The binder covers a helical surface on an Hpt domain-containing protein from an unclassified Sphingomonas, where phenylalanines, leucines and small side chains lie among arginines and a histidine. This 89-residue minibinder faces it mainly with its first and fourth helices. All structures and binding effects here are computed, and none is measured.

Target sequence: MEDDFTRMLADRFRTRAASDYSGLLDALQANDLERVFALSHALSGTAGTLGFPEISKHAENLERAVDAGQTDVWQVAYPLVEALRALSCGTDGS

Starting binder: ELSLKRKLENFVELLSLLLDDEGFAEVVKELREILNNDDPKEAFEKIFKKMIKVYKKMVESEGVDEEEIRAIERMIKNFQKLYEKNFLN

Predicted complex (target, then binder):
């Protein structure tokens, strides 16, 4: 097997997406903004490097909104939630 | 490029993808806690020590894929480069 470091990390990021999706939804529903920030912060720092630039952009927007003290974060969170859901479902289903 | 703390946080989150096995869950928790409670230089040293410990554990373990060992080796090398860039001349 060839040593494909970035591809290995990206595959693991994709596999974790279902957990990140559920965790983000739980945090949003609980209005746990500290946890929303932590999840968005982690995703914004890793997703772009691994080939998921939309997730990185959406996570950065959410992170900034929480950091700025916004009380209505659902508007900014929806794109990230949807992107994680889509990644966790996979288009390759077979 | 961001602050050193942000770079370390990003590094730890990337490393967590390699350490997604149940046997390393406590290590990942400890790595995140180091970032919350330590200054950046001390955090760097503690993270490095834990990565070496993980590496040795993987090398000693039966059935660990060579690809995973090489991945942790690359992460250690990348971490050393990050240290050199931020703390050495």
């Amino acid at each position: 097997m060839e040593d494909d470091f970035t591809r290995m990390l990206a595959d693991r990021f994709r596999t974790r997406a279902a957990s990140d999706y559920s965790g983000l939804l739980d945090a949003l529903q609980a209005n746990d903004l500290e946890r929303v920030f932590a999840l968005s912060h982690a995703l914004s720092g890793t997703a772009g490097t691994l080939g998921f630039p939309e997730i990185s952009k959406h996570a950065e927007n959410l992170e900034r909104a929480v950091d700025a003290g916004q009380t209505d974060v659902w508007q900014v969170a929806y794109p990230l939630v949807e992107a994680l859901r889509a990644l966790s479902c996979g288009t390759d289903g077979s | 490029e961001l602050s050193l703390k942000r770079k370390l946080e990003n590094f730890v989150e990337l490393l967590s993808l390699l350490l997604d096995d149940e046997g390393f869950a406590e290590v990942v928790k400890e790595l995140r806690e180091i970032l919350n409670n330590d200054d950046p230089k001390e955090a760097f040293e503690k993270i490095f020590k834990k990565m070496i410990k993980v590496y040795k554990k993987m090398v000693e373990s039966e059935g660990v894929d060579e690809e995973e060992i090489r991945a942790i080796e690359r992460m250690i090398k990348n971490f050393q480069k990050l240290y050199e860039k931020n703390f050495l001349n």

Each candidate is made from, and compared with, the reference, meaning the best design so far.

Problem: How does L18W affect recognition of the target?

Solution: Predicted recognition suffers greatly. Leu18, in helix 1, packs against the target's Met8 and Leu9, while tryptophan keeps only Met8 of the two. Binder residues 16 and 17 also lose backbone hydrogen bonds, despite new salt bridges nearby, suggesting that the bulky ring disturbs the helix's fit.

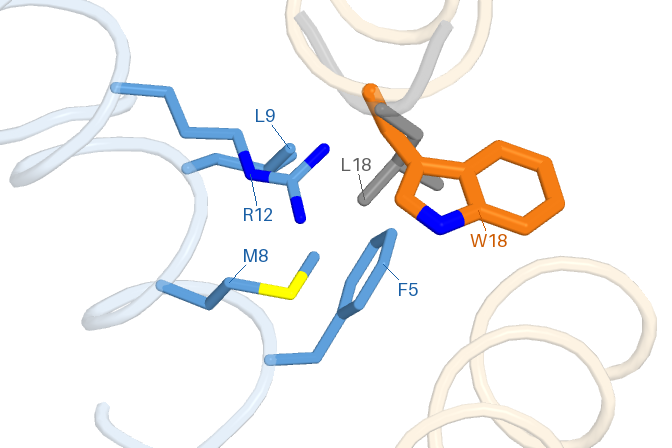
L18W near the target's Phe5, Met8, Leu9 and Arg12, with the old side chain gray, the new one orange and target residues blue. These views use one predicted model apiece and draw its polar contacts as dashes; the text follows the consensus of the predictions, so the two can differ.

Problem: What is the binding outcome of M75F?

Solution: A predicted improvement, and this candidate becomes the reference. In helix 4, Met75 touches only the target's Phe5. Phenylalanine reaches Leu9 too, which the binder's Leu18 relinquishes, so a broad ring probably covers this nonpolar patch better. The binder's Glu22 also gains a salt bridge to target Arg12.

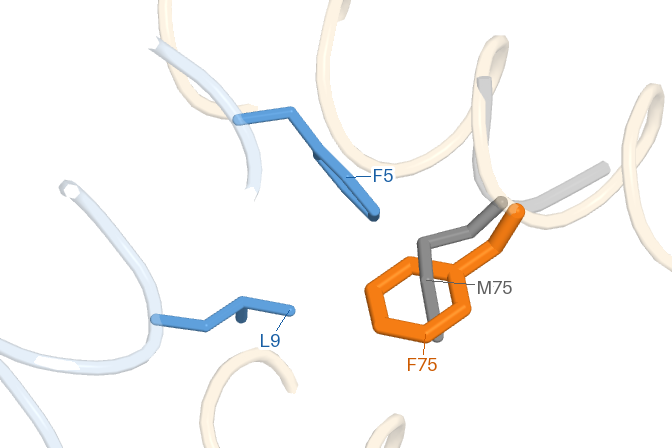
M75F beside the target's Phe5 and Leu9.

Problem: Evaluate the effect of L14Y+R74K on affinity.

Solution: Predicted affinity decreases sharply. Leu14, in helix 1, rests on the target's Thr46 and Leu50; tyrosine adds Leu9 and a hydrogen bond to Thr49. In helix 4, Lys74 keeps target Phe5 but lacks arginine's salt bridge to Asp3. Several polar links to the target's Arg12 and Arg16 also vanish. The ring may crowd the site, but the two mutations cannot be separated.

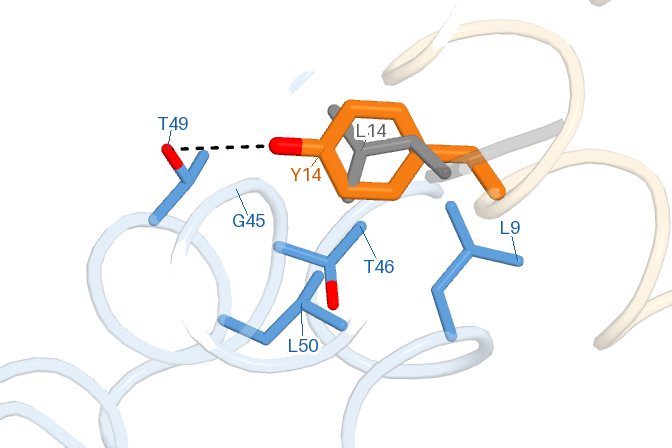
L14Y among the target's Leu9, Gly45, Thr46, Thr49 and Leu50.

Problem: Does R6K+N10I weaken or strengthen the binder's grip?

Solution: It weakens the modelled grip. Early in helix 1, Arg6 lies against the target's His41, whereas lysine finds no stable partner. Ile10 sits on target Gly45 as asparagine does. Losing arginine's flat guanidinium group is a plausible cause, though neither mutation is isolated.

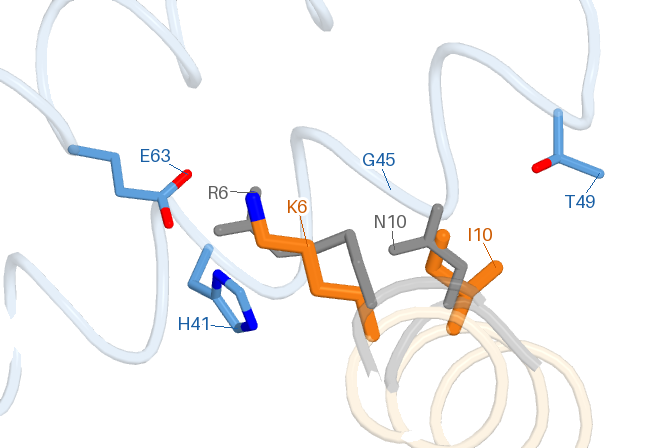
R6K+N10I near the target's His41, Gly45, Thr49 and Glu63.

Problem: What happens to affinity when L17K is introduced?

Solution: Predicted affinity falls steeply. Leu17, in helix 1, nestles among the target's Leu9, Arg12, Phe13 and Arg16. With lysine, the binder cannot be placed reliably, plausibly because a positive charge is unwelcome in a nonpolar site flanked by arginines.

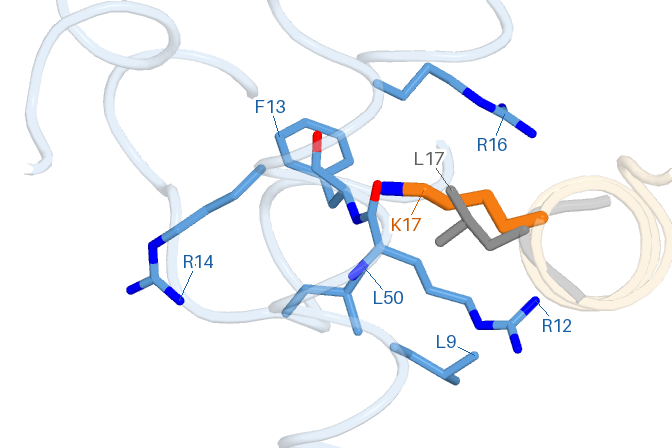
L17K overlaid on the reference pose, near the target's Leu9, Arg12, Phe13, Arg16 and Leu50.

Problem: Describe how the L14M candidate binds compared with the reference.

Solution: It is predicted to bind about as well, and the reference stays. Methionine keeps leucine's contacts with the target's Thr46 and Leu50 and adds Leu9 and Thr49. A flexible nonpolar chain seems acceptable here, but the extra reach brings no evident benefit.

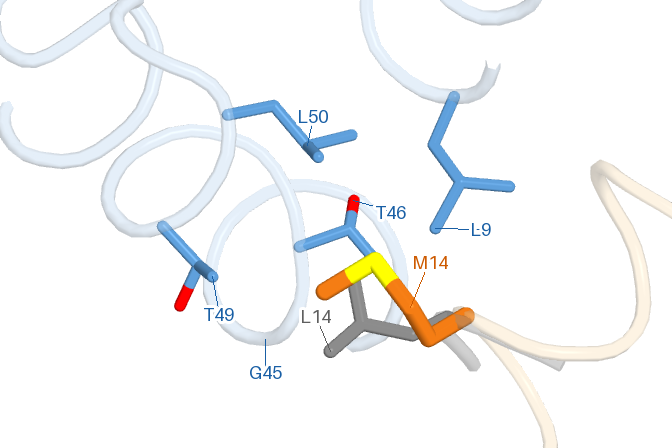
L14M among the target's Leu9, Gly45, Thr46, Thr49 and Leu50.

Problem: What does E13S+F75L do to recognition?

Solution: Computed recognition suffers badly. Glu13, in helix 1, packs on the target's Ala42, which the shorter serine only grazes. Leu75 keeps target Phe5 but gives Leu9 back to the binder's Leu18. Salt bridges to the target's Arg12 and Arg16 also go. Both side chains shrink, and either could be responsible.

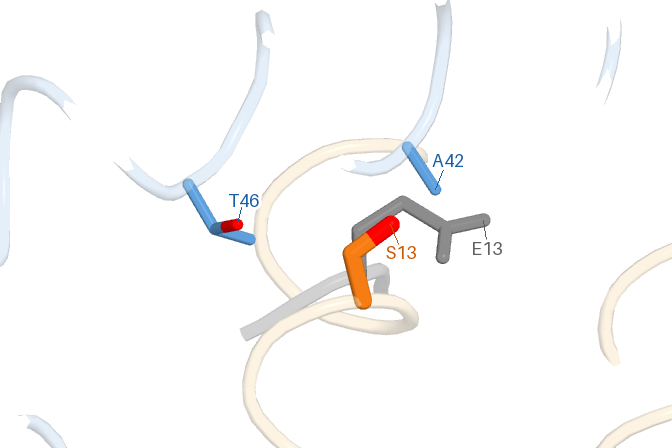
E13S beside the target's Ala42 and Thr46.

Problem: What binding outcome follows from L17S?

Solution: A large predicted reduction. Leucine's place among the target's Leu9, Arg12, Phe13 and Arg16 passes to a small polar residue, and the binding pose becomes uncertain. Serine is uncharged, so lost nonpolar bulk appears sufficient to do the damage.

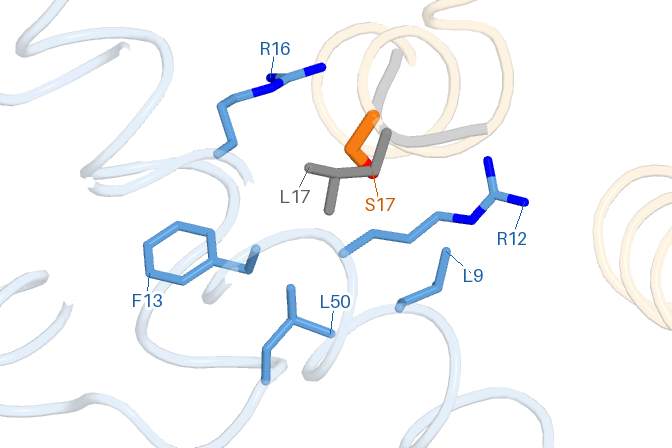
L17S overlaid on the reference pose, near the target's Leu9, Arg12, Phe13, Arg16 and Leu50.

Problem: Assess the effect of S16T on affinity.

Solution: No discernible effect is predicted, so the reference stands. Like serine, threonine at this helix 1 position hydrogen-bonds to the target's Arg16 through both side chain and backbone, presumably because it retains the hydroxyl. The bridge from binder Glu22 to target Arg12 disappears without apparent cost.

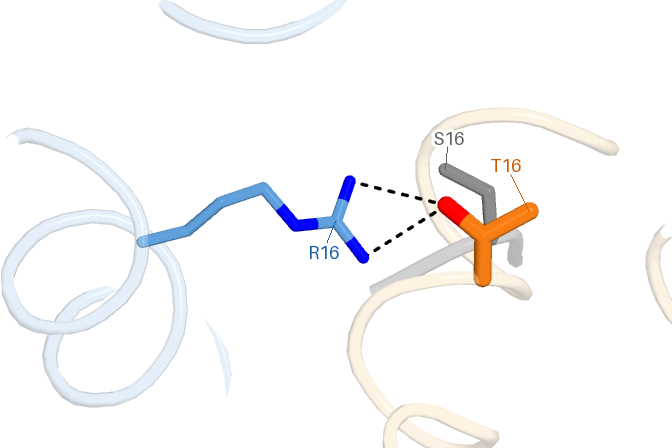
S16T beside the target's Arg16.

Problem: Does E68K loosen or tighten the grip?

Solution: Neither; the predicted grip is essentially unchanged, and the mutation is not kept. Glu68, in helix 4, forms a salt bridge with the target's Arg12, while lysine merely brushes it. The binder's Glu22 loses its bridge too, so these charge pairs seem to contribute little.

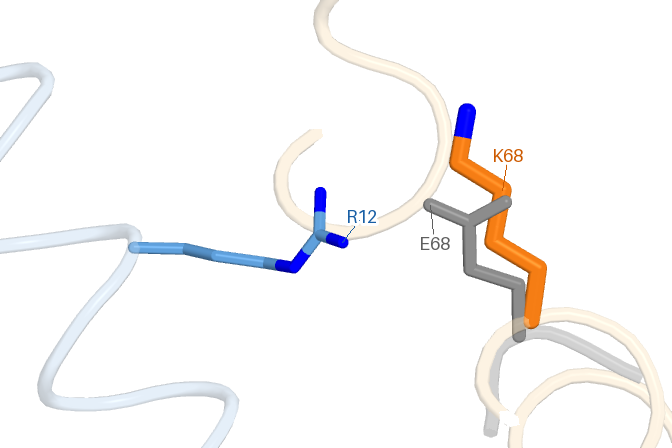
E68K beside the target's Arg12.

Problem: What happens to affinity with E9R+L18K?

Solution: Predicted affinity drops sharply. In the reference, helix 1 uses Glu9 to touch and hydrogen-bond the target's His41, and Leu18's backbone to bond Arg12. The candidate has no dependable pose. Added positive charge may clash with this arginine-bearing surface, but neither mutation can be blamed individually.

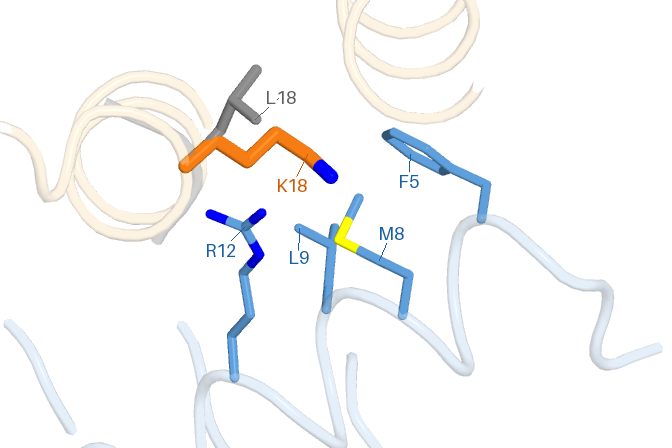
L18K overlaid on the reference pose, near the target's Phe5, Met8, Leu9 and Arg12.

Problem: How does the E13L candidate bind relative to the reference?

Solution: It is predicted to bind far more weakly. Leucine still packs on the target's Ala42, yet the binder's Asn10 leaves Gly45 and its Ser16 loses both hydrogen bonds to Arg16. Glutamate may help position helix 1, though its own contact does not explain the loss.

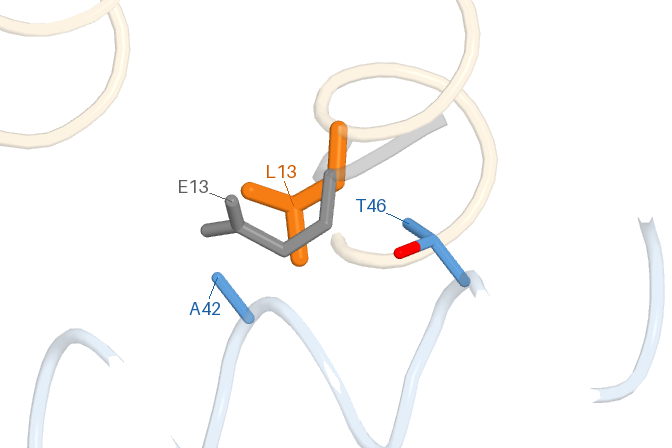
E13L beside the target's Ala42 and Thr46.

Problem: How well does the binder recognise the target after F75I?

Solution: Modelled recognition is much poorer. Isoleucine touches the target's Phe5 but misses Leu9, which returns to the binder's Leu18. Binder Glu22 and Arg74 also lose salt bridges. As with methionine and leucine, position 75 no longer spans both target residues, which points to the ring's value.

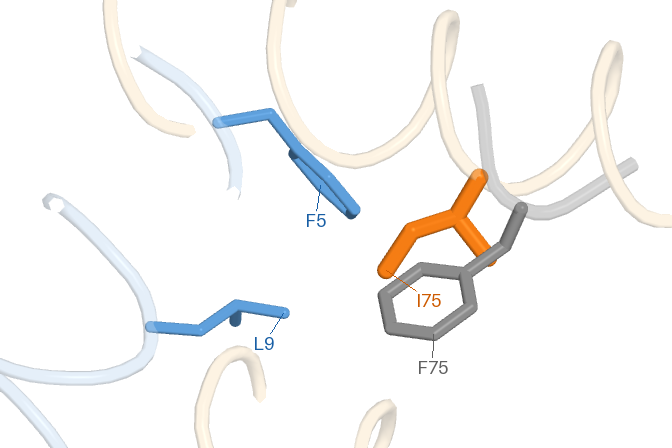
F75I beside the target's Phe5 and Leu9.

Problem: What is the outcome for binding of L14N+E22Q?

Solution: A large predicted reduction. Asn14 only skims the target's Thr46 and Leu50, where leucine packs, and Gln22, in helix 2, gives up the salt bridge to target Arg12. Other candidates shed that bridge harmlessly, making the polar residue at 14 the likelier cause, though it is not tested alone.

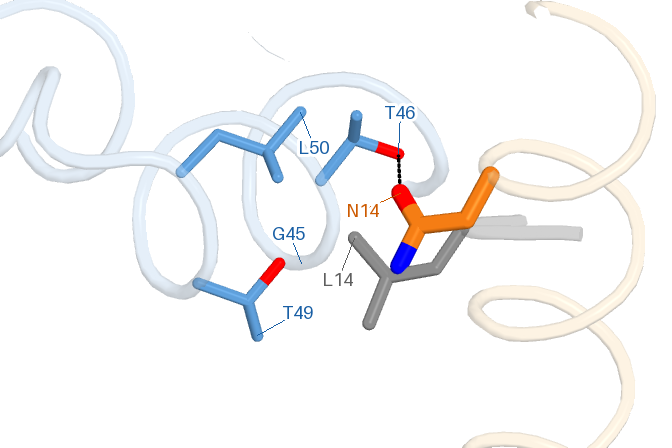
L14N near the target's Gly45, Thr46, Thr49 and Leu50.

Problem: Evaluate how E13D+L17N affects affinity.

Solution: Computed affinity decreases greatly, and no trustworthy pose emerges. Aspartate shortens the side chain facing the target's Ala42, while asparagine puts an amide where leucine meets target Leu9 and Phe13. The result fits the other polar replacements of Leu17, but aspartate may contribute too.

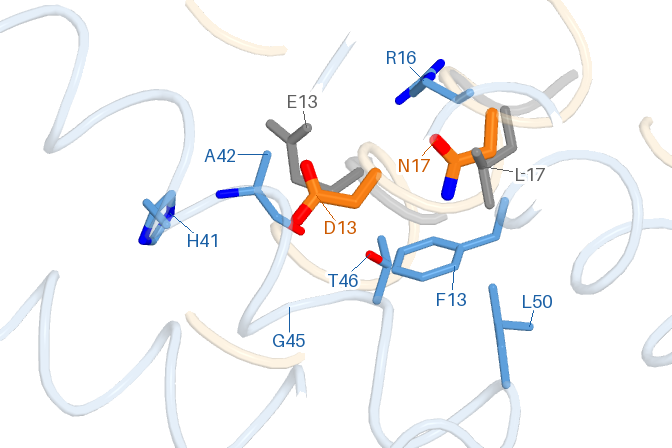
E13D+L17N overlaid on the reference pose, near the target's Phe13, Arg16, His41, Ala42, Gly45, Thr46 and Leu50.

Problem: Does N10I+R74Q weaken or strengthen the grip?

Solution: It strengthens the predicted grip, and this candidate becomes the reference. Ile10 keeps the contact with the target's Gly45, where a nonpolar chain may suit the exposed backbone. Gln74 stays on target Phe5 without the salt bridge to Asp3. No new contact explains the gain, and neither mutation earns sole credit. The result does suggest that R6K drives the loss seen with R6K+N10I.

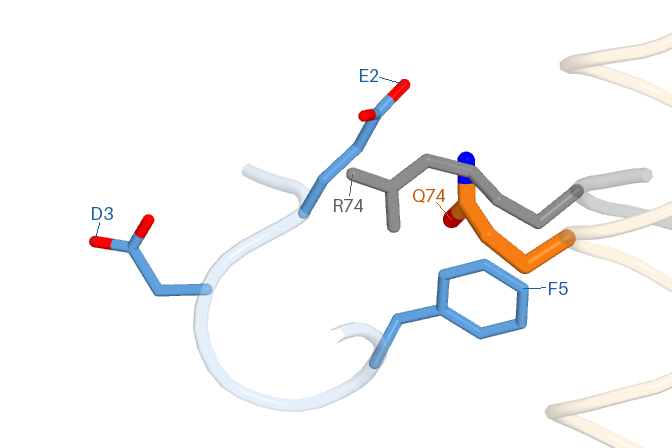
R74Q near the target's Glu2, Asp3 and Phe5.

The best design overall carries N10I+R74Q+M75F. It is predicted to bind far better than the starting binder, with a confidently modelled interface.

Final binder: ELSLKRKLEIFVELLSLLLDDEGFAEVVKELREILNNDDPKEAFEKIFKKMIKVYKKMVESEGVDEEEIRAIEQFIKNFQKLYEKNFLN

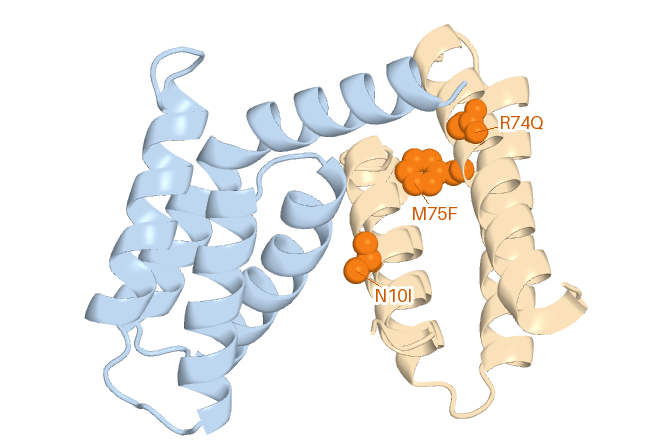
The final complex, with the target pale blue, the binder pale orange and side chains that differ from the start as orange spheres.

The predictions favor a binder built around nonpolar contacts: leucine at 17 against the target's Phe13 and flanking arginines, phenylalanine at 75 across the target's Phe5 and Leu9, and leucine or methionine at 14 on the target's Thr46 and Leu50. Around these, they favor keeping Arg6 and Glu9 by the target's His41, Glu13 over its Ala42, and serine or threonine at 16 for its Arg16. Ile10 and Gln74 are supported as a pair, while salt bridges to the target's Arg12 appear dispensable.

They disfavor polar or charged residues at binder position 17, tryptophan at 18, leucine at 13 and isoleucine at 75. Tyrosine or asparagine at 14 and lysine at 6 or 18 also look risky, although that evidence comes only from paired mutations.